# Substitutions in a minibinder directed at a bacterial chorismate mutase

Target, bacterial chorismate mutase: MEEKIQGLPGGGGKQGSGGTKVRGLRGAVDVPENTAAAILTATEGLLREILARNRLAVEDIISAIFTVTPDLNAAFPAEAARRLGWQEVALMCATEIPVPGSLPGVVRVLIHAYSDREPVHVYLGRAAQLRPDLR

Starting minibinder, 87 residues: GENEDGEIVLEAPVYSKKLGIYIYPYFESDSYKEALSSARKAIRKLERAIKEDEMDEEDLIILKAKLEALKVMEKYVKELVEEEEAQ

The predicted pose of the binder on its target:
């Protein structure tokens, strides 16, 4: 059974399609080392992919919460969103509970946005192991 | 603190009972007044979404936790603005 975000309450289901409503968009990416540059670069890439695959503009985004595995403490991943121009988006960070055997070096995000499309969740790099059922 | 560009970086841990974790609201701005304005805009946006828009129960719980954390941060930033203006 895959977990979506370690240390946060799990949510499972995709929302069905319909008109525009608030939708949760999830993603994760692994980070090669605990440096600010590596964290921010990986997070920027993740955010760009989520927006592109979900056809979102920044003004559609309501909020984002980032989590990091405990080994990643060199930067707040939320800074990457600010670098991408997410100036009026509510941004928050948290750290994951260090469960033995869990995949280290991971940034996860849960974005809430207005969307009229079924969410496309994005898991990059080694974080794709977290959702092998996604194409 | 300040980032590499000299902007004010504000974060403070807020314990969320709903999520059982510490959440760190994150703001970058040129001044405490700008940070306060940004926090208030974010609060209004979340309040509107929670009140008016359809979402799953899980998403609603998370948005409410985010809103609670933002309100604690807004109060903190307001105090920083008042201290700065008193100088």
């Amino acid at each position: 059974m895959e977990e979506k975000i370690q240390g946060l309450p799990g949510g499972g289901g995709k929302q069905g399609s319909g008109g525009t409503k608030v939708r949760g968009l999830r993603g994760a990416v692994d980070v090669p080392e605990n440096t600010a540059a590596a964290i921010l670069t990986a997070t920027e890439g993740l955010l760009r992919e989520i927006l592109a695959r979900n056809r979102l503009a920044v003004e559609d985004i309501i909020s984002a919460i980032f989590t990091v595995t405990p080994d990643l403490n060199a930067a707040f991943p939320a800074e990457a969103a600010r670098r991408l121009g997410w100036q009026e988006v509510a941004l928050m960070c948290a750290t994951e509970i260090p469960v033995p055997g869990s995949l280290p070096g991971v940034v996860r995000v849960l974005i809430h946005a207005y969307s009229d499309r079924e969410p496309v969740h994005v898991y990059l790099g080694r974080a794709a192991q977290l959702r092998p059922d996604l194409r | 603190g300040e980032n590499e560009d000299g902007e004010i970086v504000l974060e403070a841990p807020v314990y969320s009972k709903k999520l059982g974790i510490y959440i760190y609201p994150y703001f970058e701005s040129d001044s405490y007044k700008e940070a306060l304005s940004s926090a208030r805009k974010a609060i209004r946006k979340l309040e509107r979404a929670i009140k008016e828009d359809e979402m799953d129960e899980e998403d609603l719980i998370i948005l409410k936790a985010k809103l609670e954390a933002l309100k604690v941060m807004e109060k903190y930033v307001k105090e920083l603005v008042e201290e700065e203006e008193a100088q």

The site spans target strands bearing nonpolar I62, I65, A90 and M92 and polar S63 and H112, bordered by F76, E79, R82 and the segment around V22. The binder pairs its strand 4 with target L91 and C93, and also engages the site through helices 1 and 2 and their connecting loop. All structures and effects on binding described here are computed predictions, not measurements.

## Round 1: E28N and E58N

Together, E28N and E58N are predicted to leave the stability of the complex about unchanged. Binder N28, in strand 4, removes a negative charge near target E79, while N58, in helix 2, gives up a salt bridge to target R26. The effects may cancel, or both may be small. The starting design is retained.

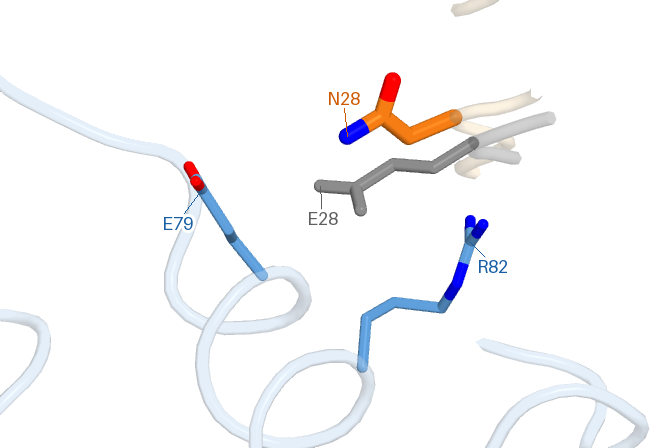
E28N beside target E79 and R82, with the old side chain gray, the new one orange and target residues blue. These views use one predicted model apiece and draw its polar contacts as dashes; only those that persist from model to model count as bonds in the text.

## Round 2: L70W

L70W, in helix 2, is computed to be neutral and is not kept. Tryptophan preserves the contact with target M92 and reaches A90, but the added nonpolar surface brings no evident benefit.

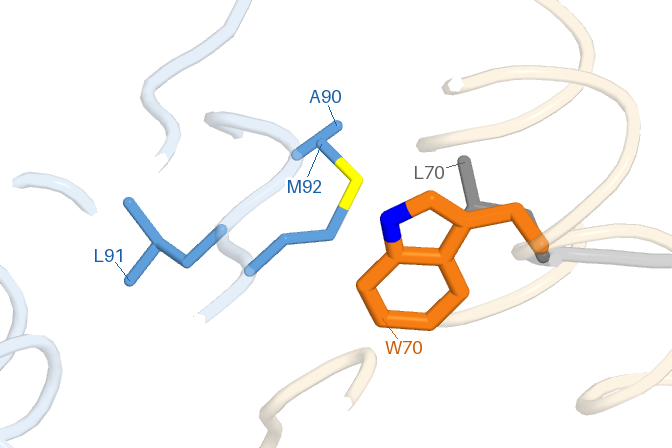
L70W with target A90, L91 and M92.

## Round 3: K66E and L70M

The helix 2 substitutions K66E and L70M are predicted to stabilize the complex greatly, giving the best design so far. Like the lysine, binder E66 hydrogen-bonds to target S63 and lies against I65 and M92, but it does not bond to H112. Binder M70 meets target A90, whereas leucine met M92. This partly nonpolar patch may accommodate glutamate better than a long cationic side chain, although neither substitution is tested alone.

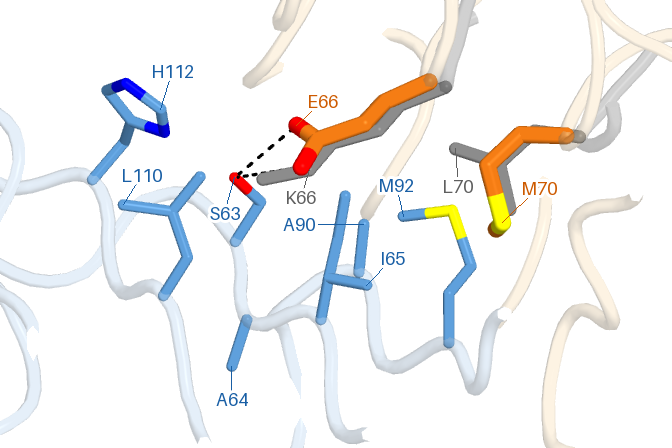
K66E and L70M among target S63, I65, A90, M92 and H112.

## Round 4: I21H and L63K

Relative to the best design so far, I21H with L63K is computed to be strongly unfavorable and is discarded. Binder position 21, in strand 4, only grazes target A94 with either residue. In helix 2, K63 keeps leucine's contact with target H112 and adds hydrogen bonds to S63 and H112, while elsewhere binder D53 loses target Y114. The new bonds may not repay the cost of sheltering a positive charge from water, though a contribution from I21H cannot be excluded.

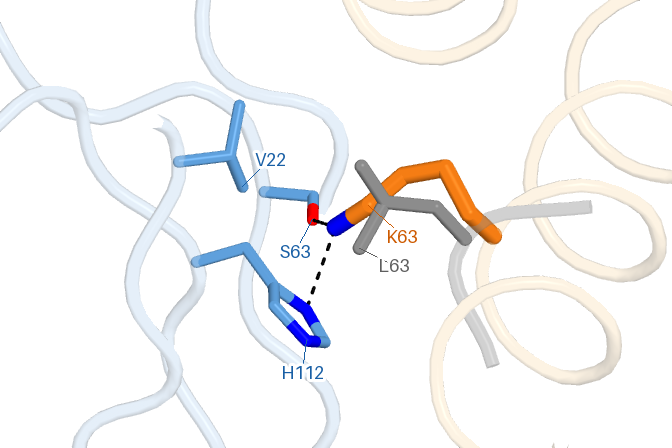
L63K near target V22, S63 and H112.

## Round 5: I23F

I23F, in strand 4, has no appreciable predicted effect and is set aside. The ring retains target M92 and extends to I65, but binder P25 loses its contact with M92, possibly offsetting the gain.

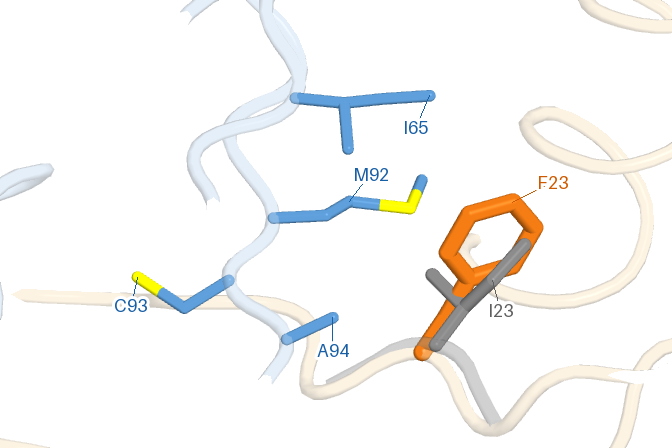
I23F with target I65, M92, C93 and A94.

## Round 6: E54W and E66R

Combining E54W and E66R is predicted to destabilize the complex severely, and neither is kept. In the binder loop, W54 maintains contact with target K21 and backbone pairing with V22. Binder R66 keeps the hydrogen bond to target S63 and adds bonds to H112 and the L110 backbone. Since the contacts at 54 persist, the likelier cause is the return of positive charge beside S63 and H112.

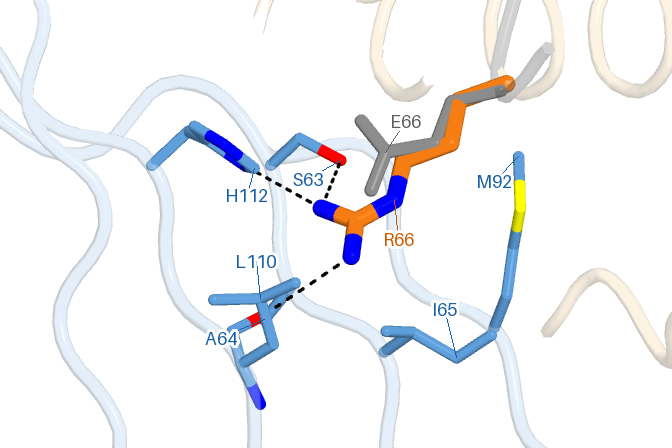
E66R among target S63, I65, M92, L110 and H112.

## Round 7: I23L

I23L is computed to be favorable and joins the best design so far. Leucine rests against target M92 as isoleucine did, while binder P25 loses M92 and binder D53 loses target Y114. These contacts do not explain the gain; leucine's shape may simply fit better than that of isoleucine or phenylalanine.

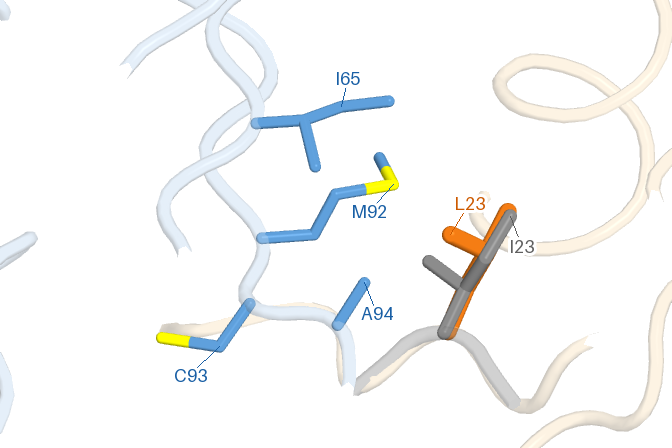
I23L with target I65, M92, C93 and A94.

## Round 8: K45F and R48P

K45F and R48P, both in helix 1, are predicted to destabilize the complex and are dropped. Binder K45 touches target I62 and hydrogen-bonds to the backbone of E59 and I61; phenylalanine cannot make such bonds and meets E88 instead. Binder position 48 stays at the fringe of target Y114, but proline may distort the helix, and binder E54 loses its backbone pairing with target V22. Either substitution could be responsible.

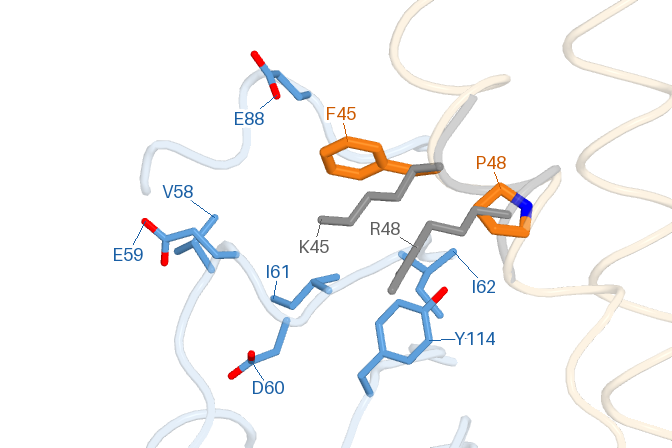
K45F and R48P with target E59, I61, I62, E88 and Y114.

## Round 9: E11V and D53G

E11V with D53G is predicted to stabilize the complex, and both are carried forward. In strand 2, binder V11 contacts target F76 as glutamate did, but offers the ring an uncharged partner. In the loop, D53 has no consistent contact, whereas G53 brushes target T20 and V22, and neighboring binder E54 gains backbone pairing with T20. A better nonpolar match, glycine's conformational freedom, or both may account for the result.

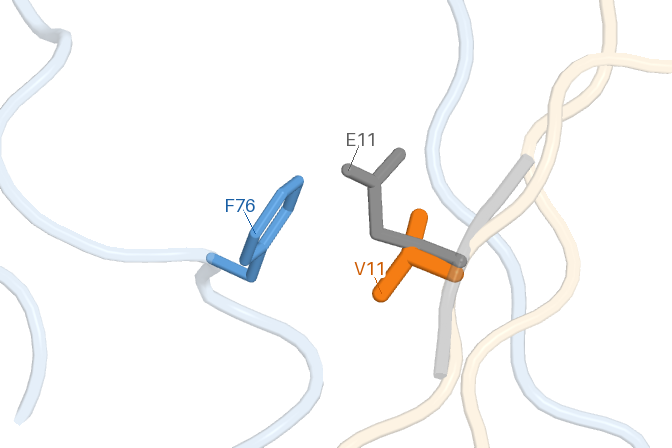
E11V beside target F76.

## Round 10: R48K and E54K

R48K and E54K are computed to be neutral together and are not adopted. Binder position 48 remains marginal to target Y114. Binder K54 loses target G19 and T20 but retains K21 and the backbone pairing with V22. A new salt bridge from binder D56 to target K21 may compensate.

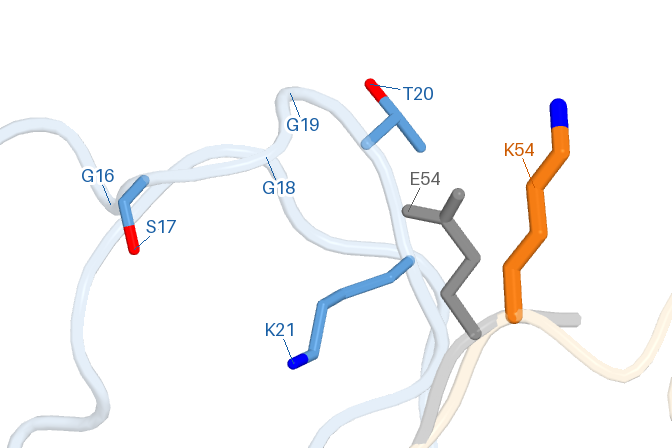
E54K along target residues G16 to K21.

## Round 11: Y26A and A49M

The pair Y26A and A49M is computed to be highly unfavorable and is rejected. In strand 4, binder A26 keeps its backbone hydrogen bonds to target R82 and L91, but loses the tyrosine's packing against F76, A78, E79 and R82. In helix 1, binder M49 extends beyond target I62 to V22 and Y114. Loss of the broad aromatic surface is the plausible cause, although crowding by methionine may contribute.

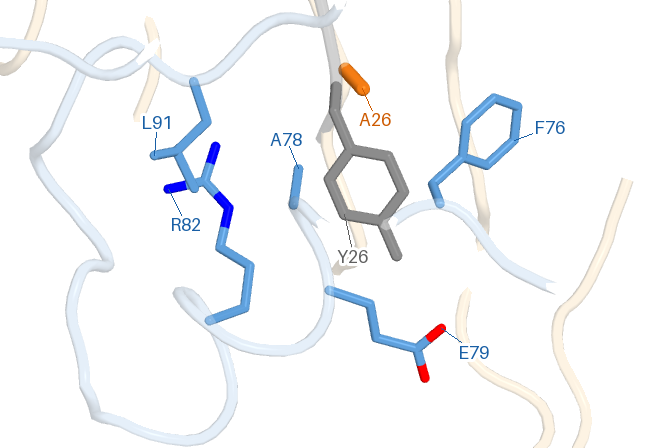
Y26A with target F76, A78, E79, R82 and L91.

## Round 12: K41N and E54M

Predicted stability is essentially unchanged by K41N and E54M, so the best design so far stands. In helix 1, binder N41 still touches target E88 but forfeits the salt bridge. Binder M54 retains only the backbone pairing with target V22. Neither original charge appears essential.

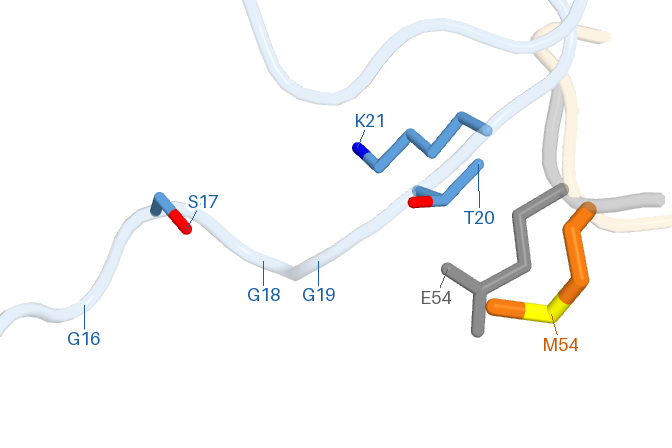
E54M along target residues G16 to K21.

## Round 13: E28P and M55A

E28P with M55A is computed to be unfavorable and is not retained. Binder P28 removes the charge near target E79 and gains a backbone hydrogen bond to R82, while A55, in the loop, still touches target V22. The contacts offer no clear explanation; proline may strain strand 4, or alanine may cover V22 less fully.

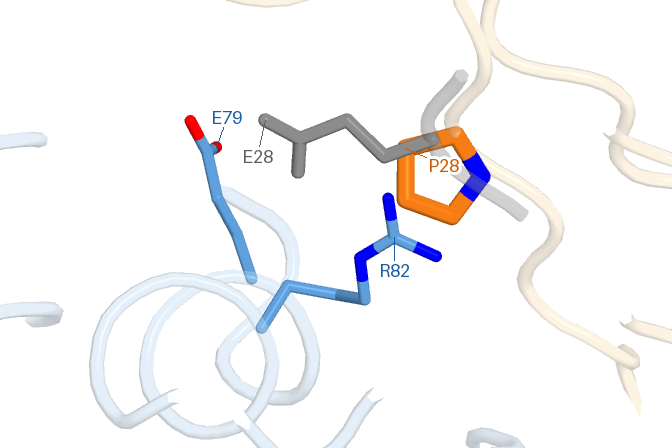
E28P beside target E79 and R82.

## Round 14: I21Q and F27W

The strand 4 substitutions I21Q and F27W are predicted neither to stabilize nor to destabilize the complex, and are left out. Binder Q21 stays peripheral, near target A94 and T95. Where F27 only skims target R82, W27 lies against R82, V89 and A90. As in round 2, a larger ring adds contact without evident benefit.

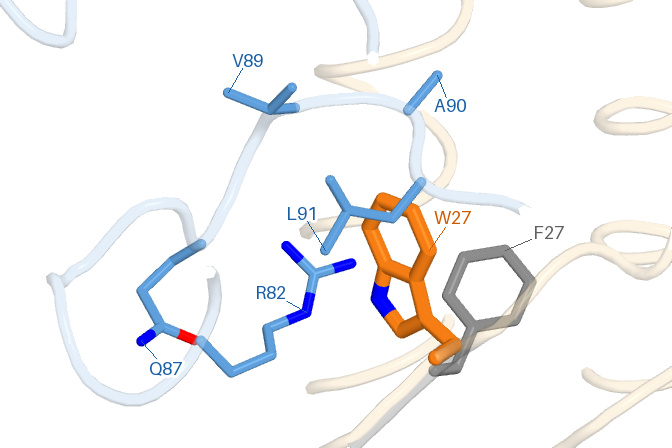
F27W with target R82, Q87, V89, A90 and L91.

## Round 15: D59N

D59N, in helix 2, is computed to make little difference and is not kept. Aspartate and asparagine both touch and hydrogen-bond to target H112, suggesting that this interaction needs no negative charge.

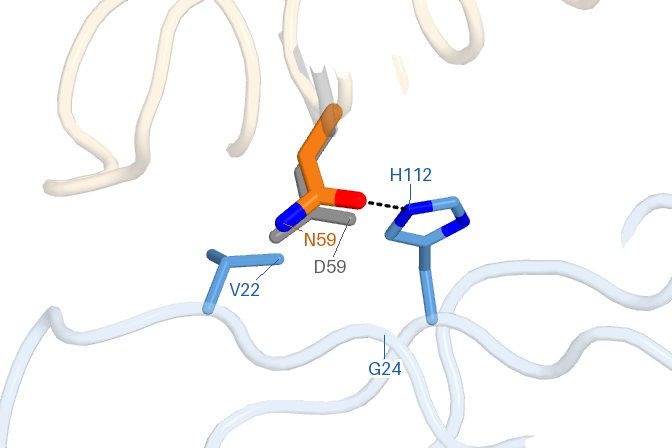
D59N near target V22, G24 and H112.

## Round 16: Y22I and I62F

Y22I and I62F leave the predicted stability about the same and are not adopted. Binder position 22, in strand 4, makes only glancing contact with target C93, A94 and T95 either way. In helix 2, binder F62 keeps target L110 and H112 and adds I65, so extra bulk seems tolerated.

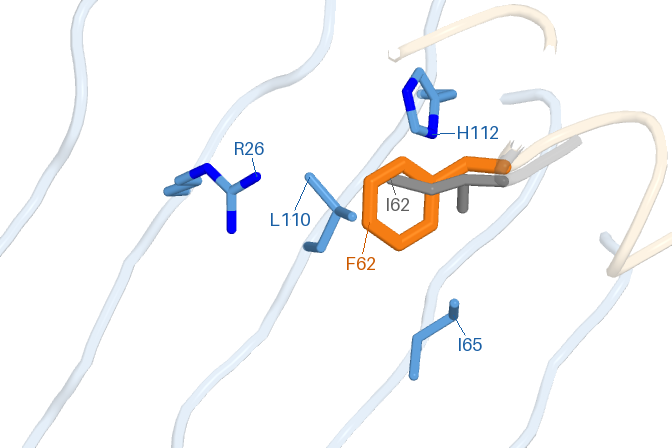
Binder I62F with target R26, I65, L110 and H112.

## Final design

The best design overall comes from round 9 and carries E11V, I23L, D53G, K66E and L70M. It is computed to be far more favorable than the start, with a confidently predicted interface.

Final sequence: GENEDGEIVLVAPVYSKKLGIYLYPYFESDSYKEALSSARKAIRKLERAIKEGEMDEEDLIILKAELEAMKVMEKYVKELVEEEEAQ

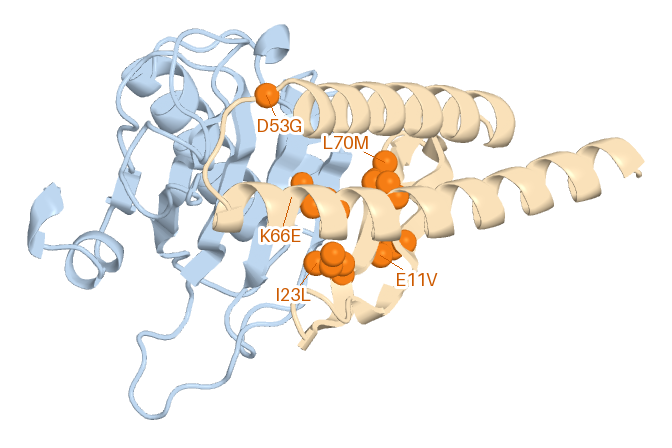
The final complex, with the target pale blue, the binder pale orange and side chains differing from the start as orange spheres.

## What the predictions favor

The modelled interface rests on backbone pairing of binder Y24 and Y26 with target C93 and L91, and of binder position 54 with target V22. Around these, the predictions favor leucine at binder position 23, against target M92. On the evidence of paired substitutions, they also favor an aromatic ring at 26, a hydrogen-bond donor such as lysine at 45, glutamate at 66 with methionine at 70, and valine at 11 with glycine at 53.

The predictions argue against lysine or arginine at binder positions 63 and 66, facing target S63 and H112, even when they add hydrogen bonds. Proline in strand 4 or helix 1 is also suspect. Larger aromatic residues at 23, 27, 62 and 70 bring no computed gain, and the charges at 41, 54 and 59 appear dispensable.